# A minibinder against a DUF559 domain-containing protein

The target is a DUF559 domain-containing protein from Actinomycetes, or possibly one domain of it. The binder is a helical minibinder of 93 residues.

Target sequence: MESRLRMLIVLAGLPEPRVNFIVRDVDGEVLMRFDLSYPELKLLVEYDGRQHATDSAQWGRDIARREQLDDWGWRLMVVRSADIYARPDLTLERVLQLLRERGARHLPGKLRAEWQQHFPVRSAA

Starting binder: MSRRLRRRVRRILRLPKEERIREMLKLFEEIAIKRYEEAKRKGDPNDPDELKLTMEMIGLQLSKQLPPEDRPEFERLVRRWIRRFFRRLRRRR

Backbone model:
Amino acid sequence: MESRLRMLIVLAGLPEPRVNFIVRDVDGEVLMRFDLSYPELKLLVEYDGRQHATDSAQWGRDIARREQLDDWGWRLMVVRSADIYARPDLTLERVLQLLRERGARHLPGKLRAEWQQHFPVRSAA
Amino acid sequence: MSRRLRRRVRRILRLPKEERIREMLKLFEEIAIKRYEEAKRKGDPNDPDELKLTMEMIGLQLSKQLPPEDRPEFERLVRRWIRRFFRRLRRRR
Repeated sequence: MESRLRMLIVLAGLPEPRVNFIVRDVDGEVLMRFDLSYPELKLLVEYDGRQHATDSAQWGRDIARREQLDDWGWRLMVVRSADIYARPDLTLERVLQLLRERGARHLPGKLRAEWQQHFPVRSAA
Repeated sequence: MSRRLRRRVRRILRLPKEERIREMLKLFEEIAIKRYEEAKRKGDPNDPDELKLTMEMIGLQLSKQLPPEDRPEFERLVRRWIRRFFRRLRRRR
């Protein structure tokens, strides 16, 4: 799934993200892994595969983690499978918006259409 | 946290307030430098930002061990140390 998001971004002509950005805890164990990121912009992208958010403790940890990242100036974008398969166009707009917000340079004036061959957007027709 | 690290944290928490913050900062520094040395050994110099976020998260993890009233001062000291560390690292390279 993460590889498809990277492909979507690249085929749209957006800057290539870093892959495999690892944050470690006090014991040196992996605390967080961001498959895609723009560390120079303090922008992190996490794929979240959870389909059932029934654990309230997990939910609380997720909110706290996001707040901690924000407190230190890091922006986190969470992406789910539907964002890639059902609405890749909206996901691209969101990535572009975040890149602009974080001060990315040399963004294209128009997204390249190449991604559409691999990520069809469902038509209302 | 490891058992050894938990024991050290517990010892720190028994100290008077100013000693407690100072000793927790020393612990932060030791762990942060260890992460730096591990990253350098792996030969990945392209990730100073990865190391920086790791250090920030380590600082927050240790801050949660402190009483709430100590956390703002401890976190301020951690932010200052991280800033100085990367400034010194650039000058030595």

The target's site includes a strand from Phe21 to Arg24, a loop from Asp25 to Gly28, and a neighboring surface formed by Leu31, Met32, Gln68, Leu69, Trp72 and Trp74. The binder meets it mainly through helix 3.

All structures here are computed, so every effect on binding is a prediction rather than a measurement. Each mutant is made from, and compared with, the template, meaning the best design up to that point. Mutations always refer to the binder.

## The edges of the site

The D47Q+E50V+R79K mutant looks like a worse binder than the template in the models. On helix 3, Gln47 gives up the salt bridge to target Arg18, and Val50 still rests on target Phe21 but cannot hydrogen-bond to the Ile22 backbone. Lys79, on helix 4, stays against target Trp72. Binder Arg35 and Thr54 also lose contacts, so the cost may be spread widely.

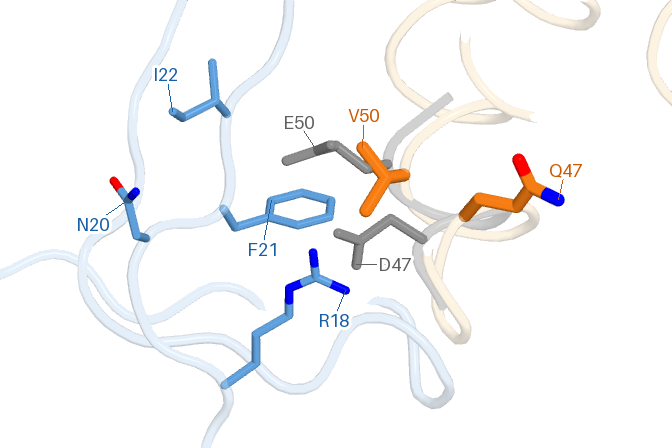
E50V and D47Q near target Arg18, Phe21 and Ile22, with old side chains in gray, new ones in orange and target residues in blue. Throughout, dashed lines are the polar contacts of just the one model drawn; the discussion ignores those that don't recur across predictions.

L5T, in helix 1, has a neutral predicted influence on binding. Leucine lies against target Val26, whereas the smaller threonine only grazes Asp27. This contact appears dispensable, and the template stays.

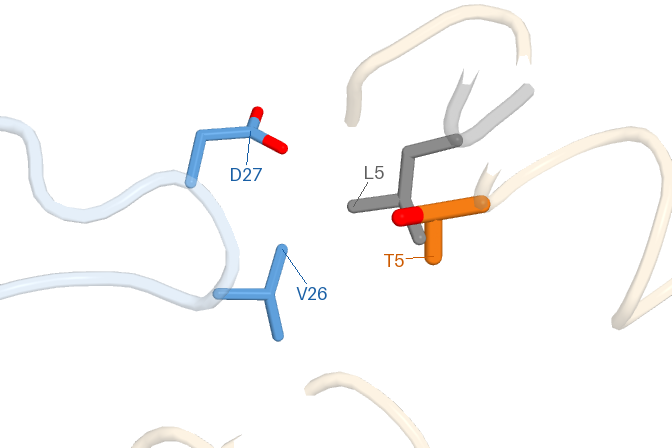
L5T beside target Val26 and Asp27.

For L60H, the computed verdict is stabilizing for binding. Leu60, on helix 3, packs against target Gln68 and Trp72. Histidine keeps the Gln68 contact and adds a hydrogen bond to it, while binder Gln61 gains contact with target Asp25. A ring with polar nitrogens plausibly suits a glutamine neighbor better than leucine does. This mutant becomes the template.

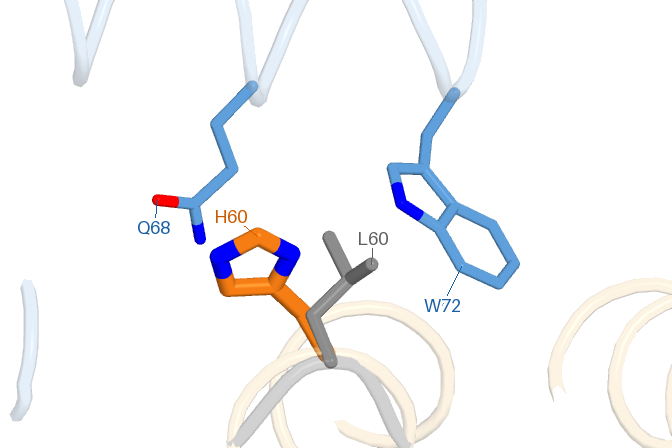
L60H with target Gln68 and Trp72.

## The face of helix 3

The I58E mutant is predicted to engage the target far less strongly than the template does. Ile58 packs against target Asp25 and Val26, and with glutamate the model finds no reliable binding arrangement. A likely reason is that a negative charge now sits beside an aspartate and a nonpolar valine.

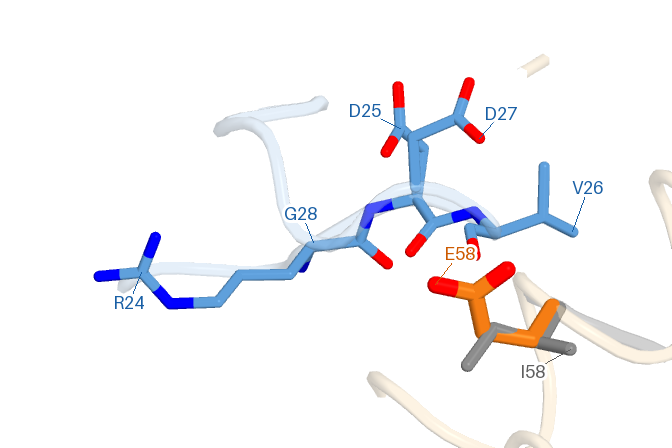
I58E laid onto the template's pose, near target Asp25 and Val26.

The T54V+E56S+R79Q substitutions sharply reduce predicted affinity, leaving no credible complex. In the template, Thr54 hydrogen-bonds to the target's Arg24 backbone, Glu56 bonds to target Trp74, and both Glu56 and Arg79 lie on target Trp72. Valine lacks the hydroxyl and serine lacks the reach, but their separate effects are unknown.

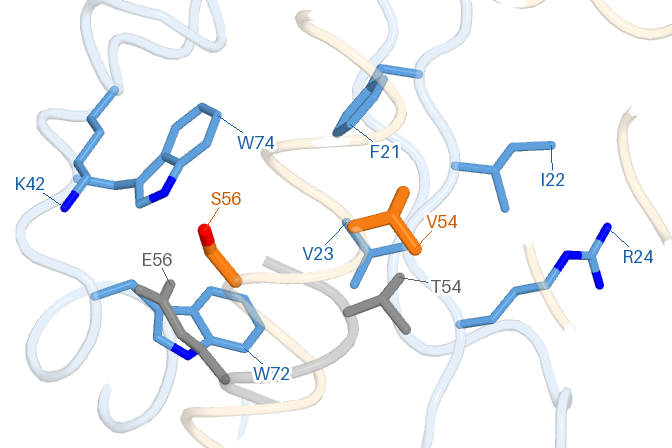
T54V and E56S with target Arg24, Trp72 and Trp74.

With D49G+T54S+R79E, modeled binding worsens. Gly49 only brushes target Phe21 and Pro39, where aspartate packed. Ser54 keeps the backbone bond to target Arg24 but loses threonine's packing, and Glu79 no longer holds target Trp72. Binder Ile31 and Arg35 also lose packing on the target's loop, so no single mutation can be blamed.

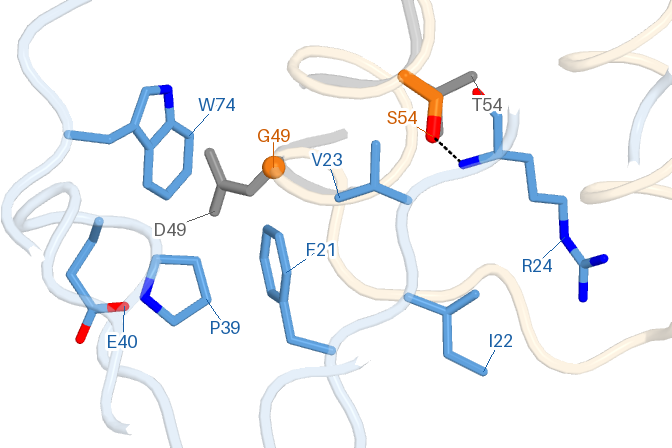
T54S and D49G near target Phe21, Arg24 and Pro39.

## The Val26 loop and the Phe21 strand

R35W looks like a far worse binder than the template, with no dependable modeled pose. Arg35 reaches from helix 2 to hydrogen-bond with the target's Val26 backbone and pack on Gly28. A rigid indole probably cannot reproduce that reach, and it removes a positive charge near an acidic loop.

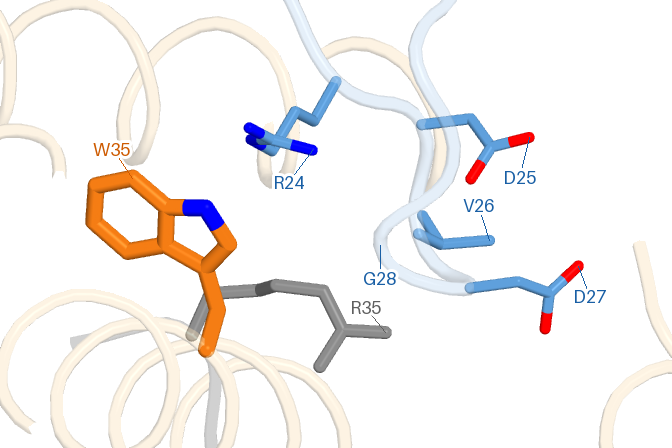
R35W beside the target's loop at Val26, Asp27 and Gly28.

D49F is expected to neither favor nor disfavor binding. Phenylalanine keeps aspartate's contacts with target Phe21 and Pro39 and extends to Glu40. The extra bulk brings no evident gain at this end of helix 3, and the template stays.

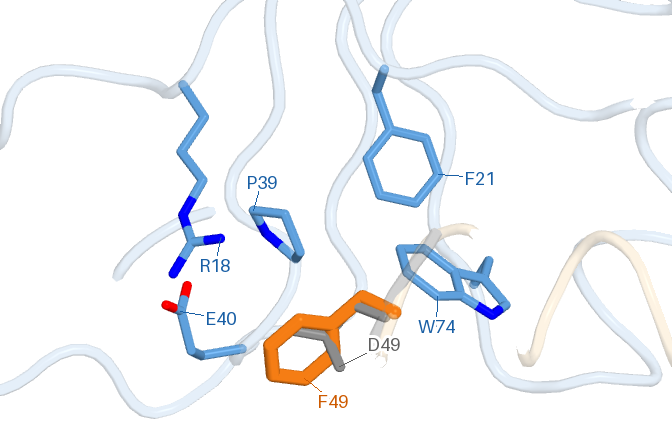
D49F with target Phe21, Pro39 and Glu40.

The computed verdict on N46D+E50P+T54S is destabilizing for binding. Position 46 has no steady target contact before or after. Pro50 still touches target Phe21 but loses the bond to the Ile22 backbone, and it may strain helix 3. Ser54 again keeps its hydrogen bond without the packing. New polar contacts from binder Arg35 and Glu56 apparently do not compensate.

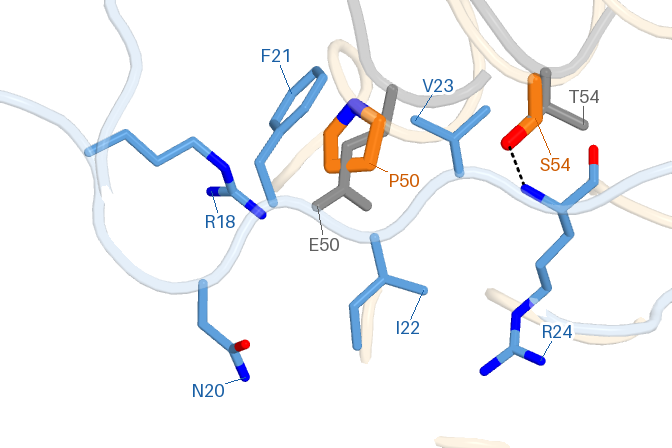
E50P and T54S along the target's strand from Phe21 to Arg24.

The R35Y+E56D+R79K mutant is predicted to engage the target much less strongly than the template, and its placement is uncertain. Tyrosine replaces the arginine that bonds to the target's Val26 backbone, while the other mutations shorten side chains lying on target Trp72. The result fits a dislike of aromatics at position 35 without isolating it.

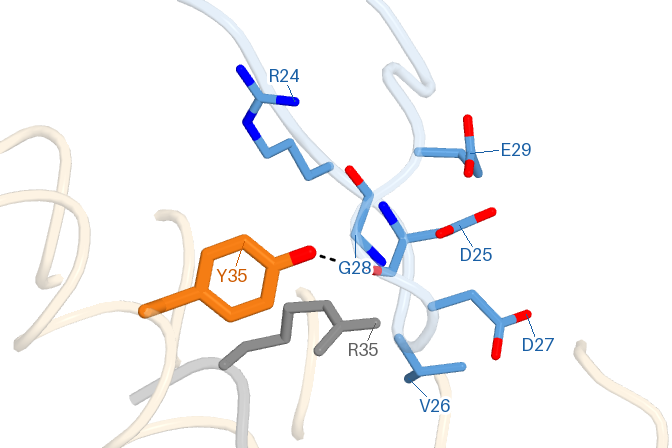
R35Y near target Asp25, Val26 and Gly28.

The I58A substitution reduces predicted affinity. Alanine scarcely reaches target Val26 and loses the packing on Asp25. Alongside the larger drop with glutamate, this suggests that position 58 needs nonpolar bulk, and that charge costs more than a gap.

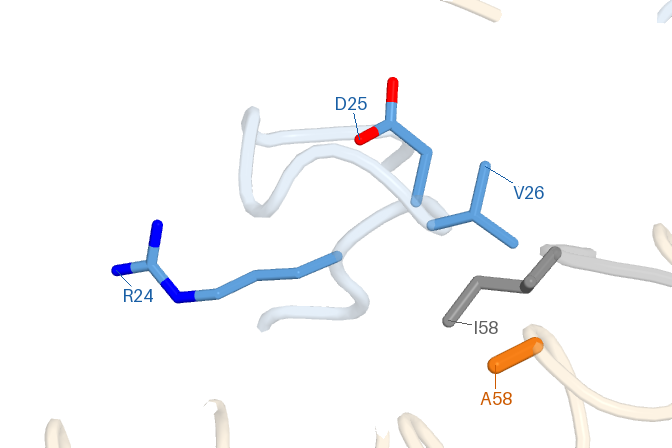
I58A with target Asp25 and Val26.

With E50D, modeled binding worsens greatly and no convincing pose remains. Glu50 packs on target Phe21 and hydrogen-bonds to the Ile22 backbone. Aspartate keeps the charge but is one carbon shorter, so it may leave its carboxylate poorly partnered. The valine and proline mutants lose that bond yet fare less badly, so its loss is unlikely to be the whole explanation.

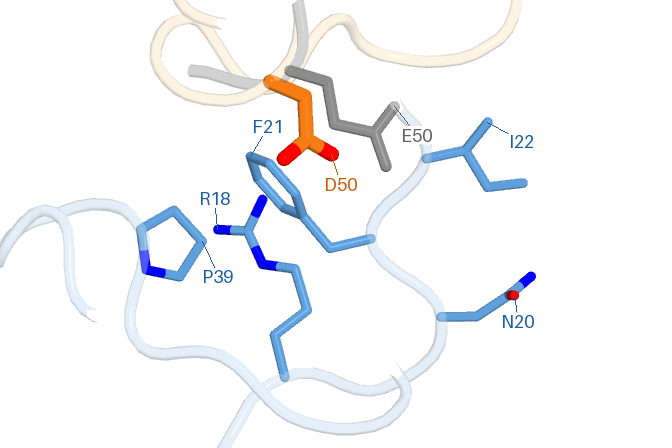
E50D laid onto the template's pose, near target Phe21 and Ile22.

## The nonpolar center and its borders

E56D+M57I+Q61R looks like a much worse binder than the template, and the model cannot place it with confidence. Met57 normally lies among target Val23, Leu31, Met32, Gln68 and Trp72, where branched isoleucine may fit poorly. Gln61 bonds to the target's Val26 backbone and Glu56 to target Trp74. Any of the mutations could be responsible.

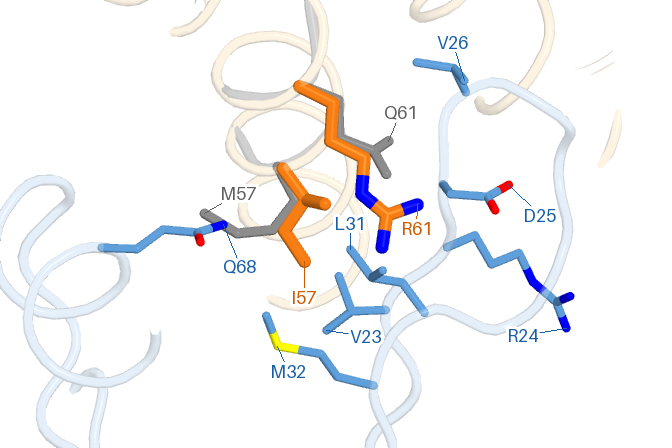
M57I and Q61R laid onto the template's pose, near target Val23, Val26, Leu31 and Met32.

L62A, on helix 3, strongly disfavors predicted binding, and no trustworthy pose is found. Leu62 contacts only target Val26, so the size of the drop is not obvious from the contacts. It may help enclose that valine or support the binder's own fold.

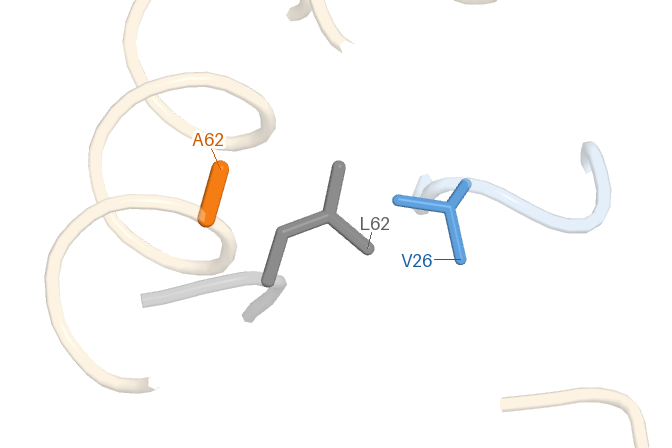
L62A beside target Val26.

For D49G+K52E+M57Y, the computed verdict is stabilizing for binding. Tyr57 keeps methionine's contacts with target Val23, Leu31, Met32 and Trp72, and touches Leu69 in place of Gln68. Lys52 has no steady partner, whereas Glu52 forms a salt bridge with target Lys42. Gly49 makes only faint contact, and binder Glu56 gains a hydrogen bond to target Trp72. Aromatic packing and charge pairing are both plausible causes, though neither is tested alone. This mutant becomes the template.

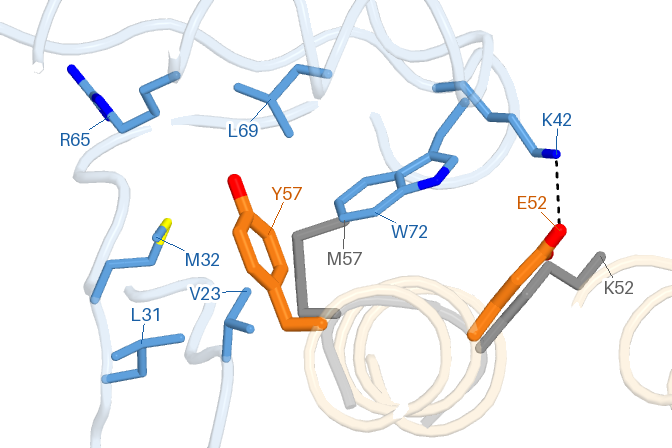
M57Y and K52E with target Val23, Leu31, Met32, Lys42, Leu69 and Trp72.

The K42R mutant is predicted to engage the target about as strongly as the template does. The binder's own Lys42, on helix 2, sits near the positively charged target Arg24, and arginine preserves that like-charge pairing. The template stays.

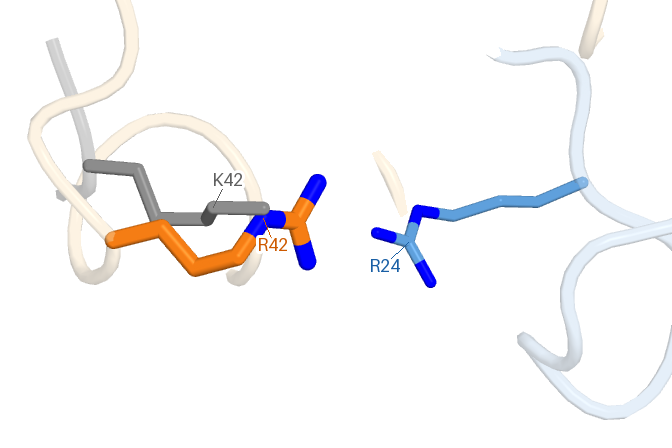
Binder K42R near target Arg24.

## The final design

The best design carries D49G+K52E+M57Y+L60H. It is predicted to bind far better than the starting binder, and its interface is modeled with confidence.

Final binder: MSRRLRRRVRRILRLPKEERIREMLKLFEEIAIKRYEEAKRKGDPNDPGELELTMEYIGHQLSKQLPPEDRPEFERLVRRWIRRFFRRLRRRR

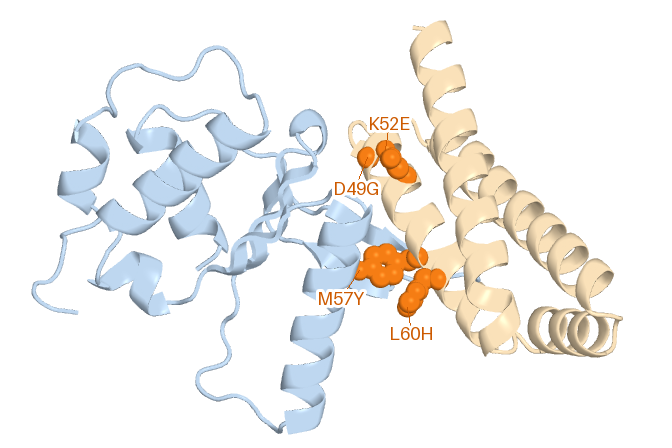
The whole final complex, with the target in pale blue, the binder in pale orange and side chains that differ from the start as orange spheres.

## What this target wants from a binder

The predictions favor enclosing target Val26 with nonpolar side chains, notably binder Ile58 and Leu62, while Arg35 and Gln61 hydrogen-bond to its backbone. Along the target's strand, they favor a full-length glutamate at binder position 50 and, less certainly, threonine at 54.

The target's nonpolar surface around Val23, Leu69 and Trp72 takes binder Leu53 and a large residue at 57, with tyrosine in the best design. Its borders suit polar partners from the binder: Glu52 for target Lys42, Glu56 for Trp72, and His60. That histidine first bonds to target Gln68 but rests on Trp72 in the final model, so the bond may not be essential.

Binder positions 5 and 49 appear tolerant, and 42 accepts lysine or arginine. The predictions argue against charge at 58, alanine at 58 or 62, aromatics at 35 and aspartate at 50. Shortening Glu56 is also suspect, although it is only tried alongside other mutations.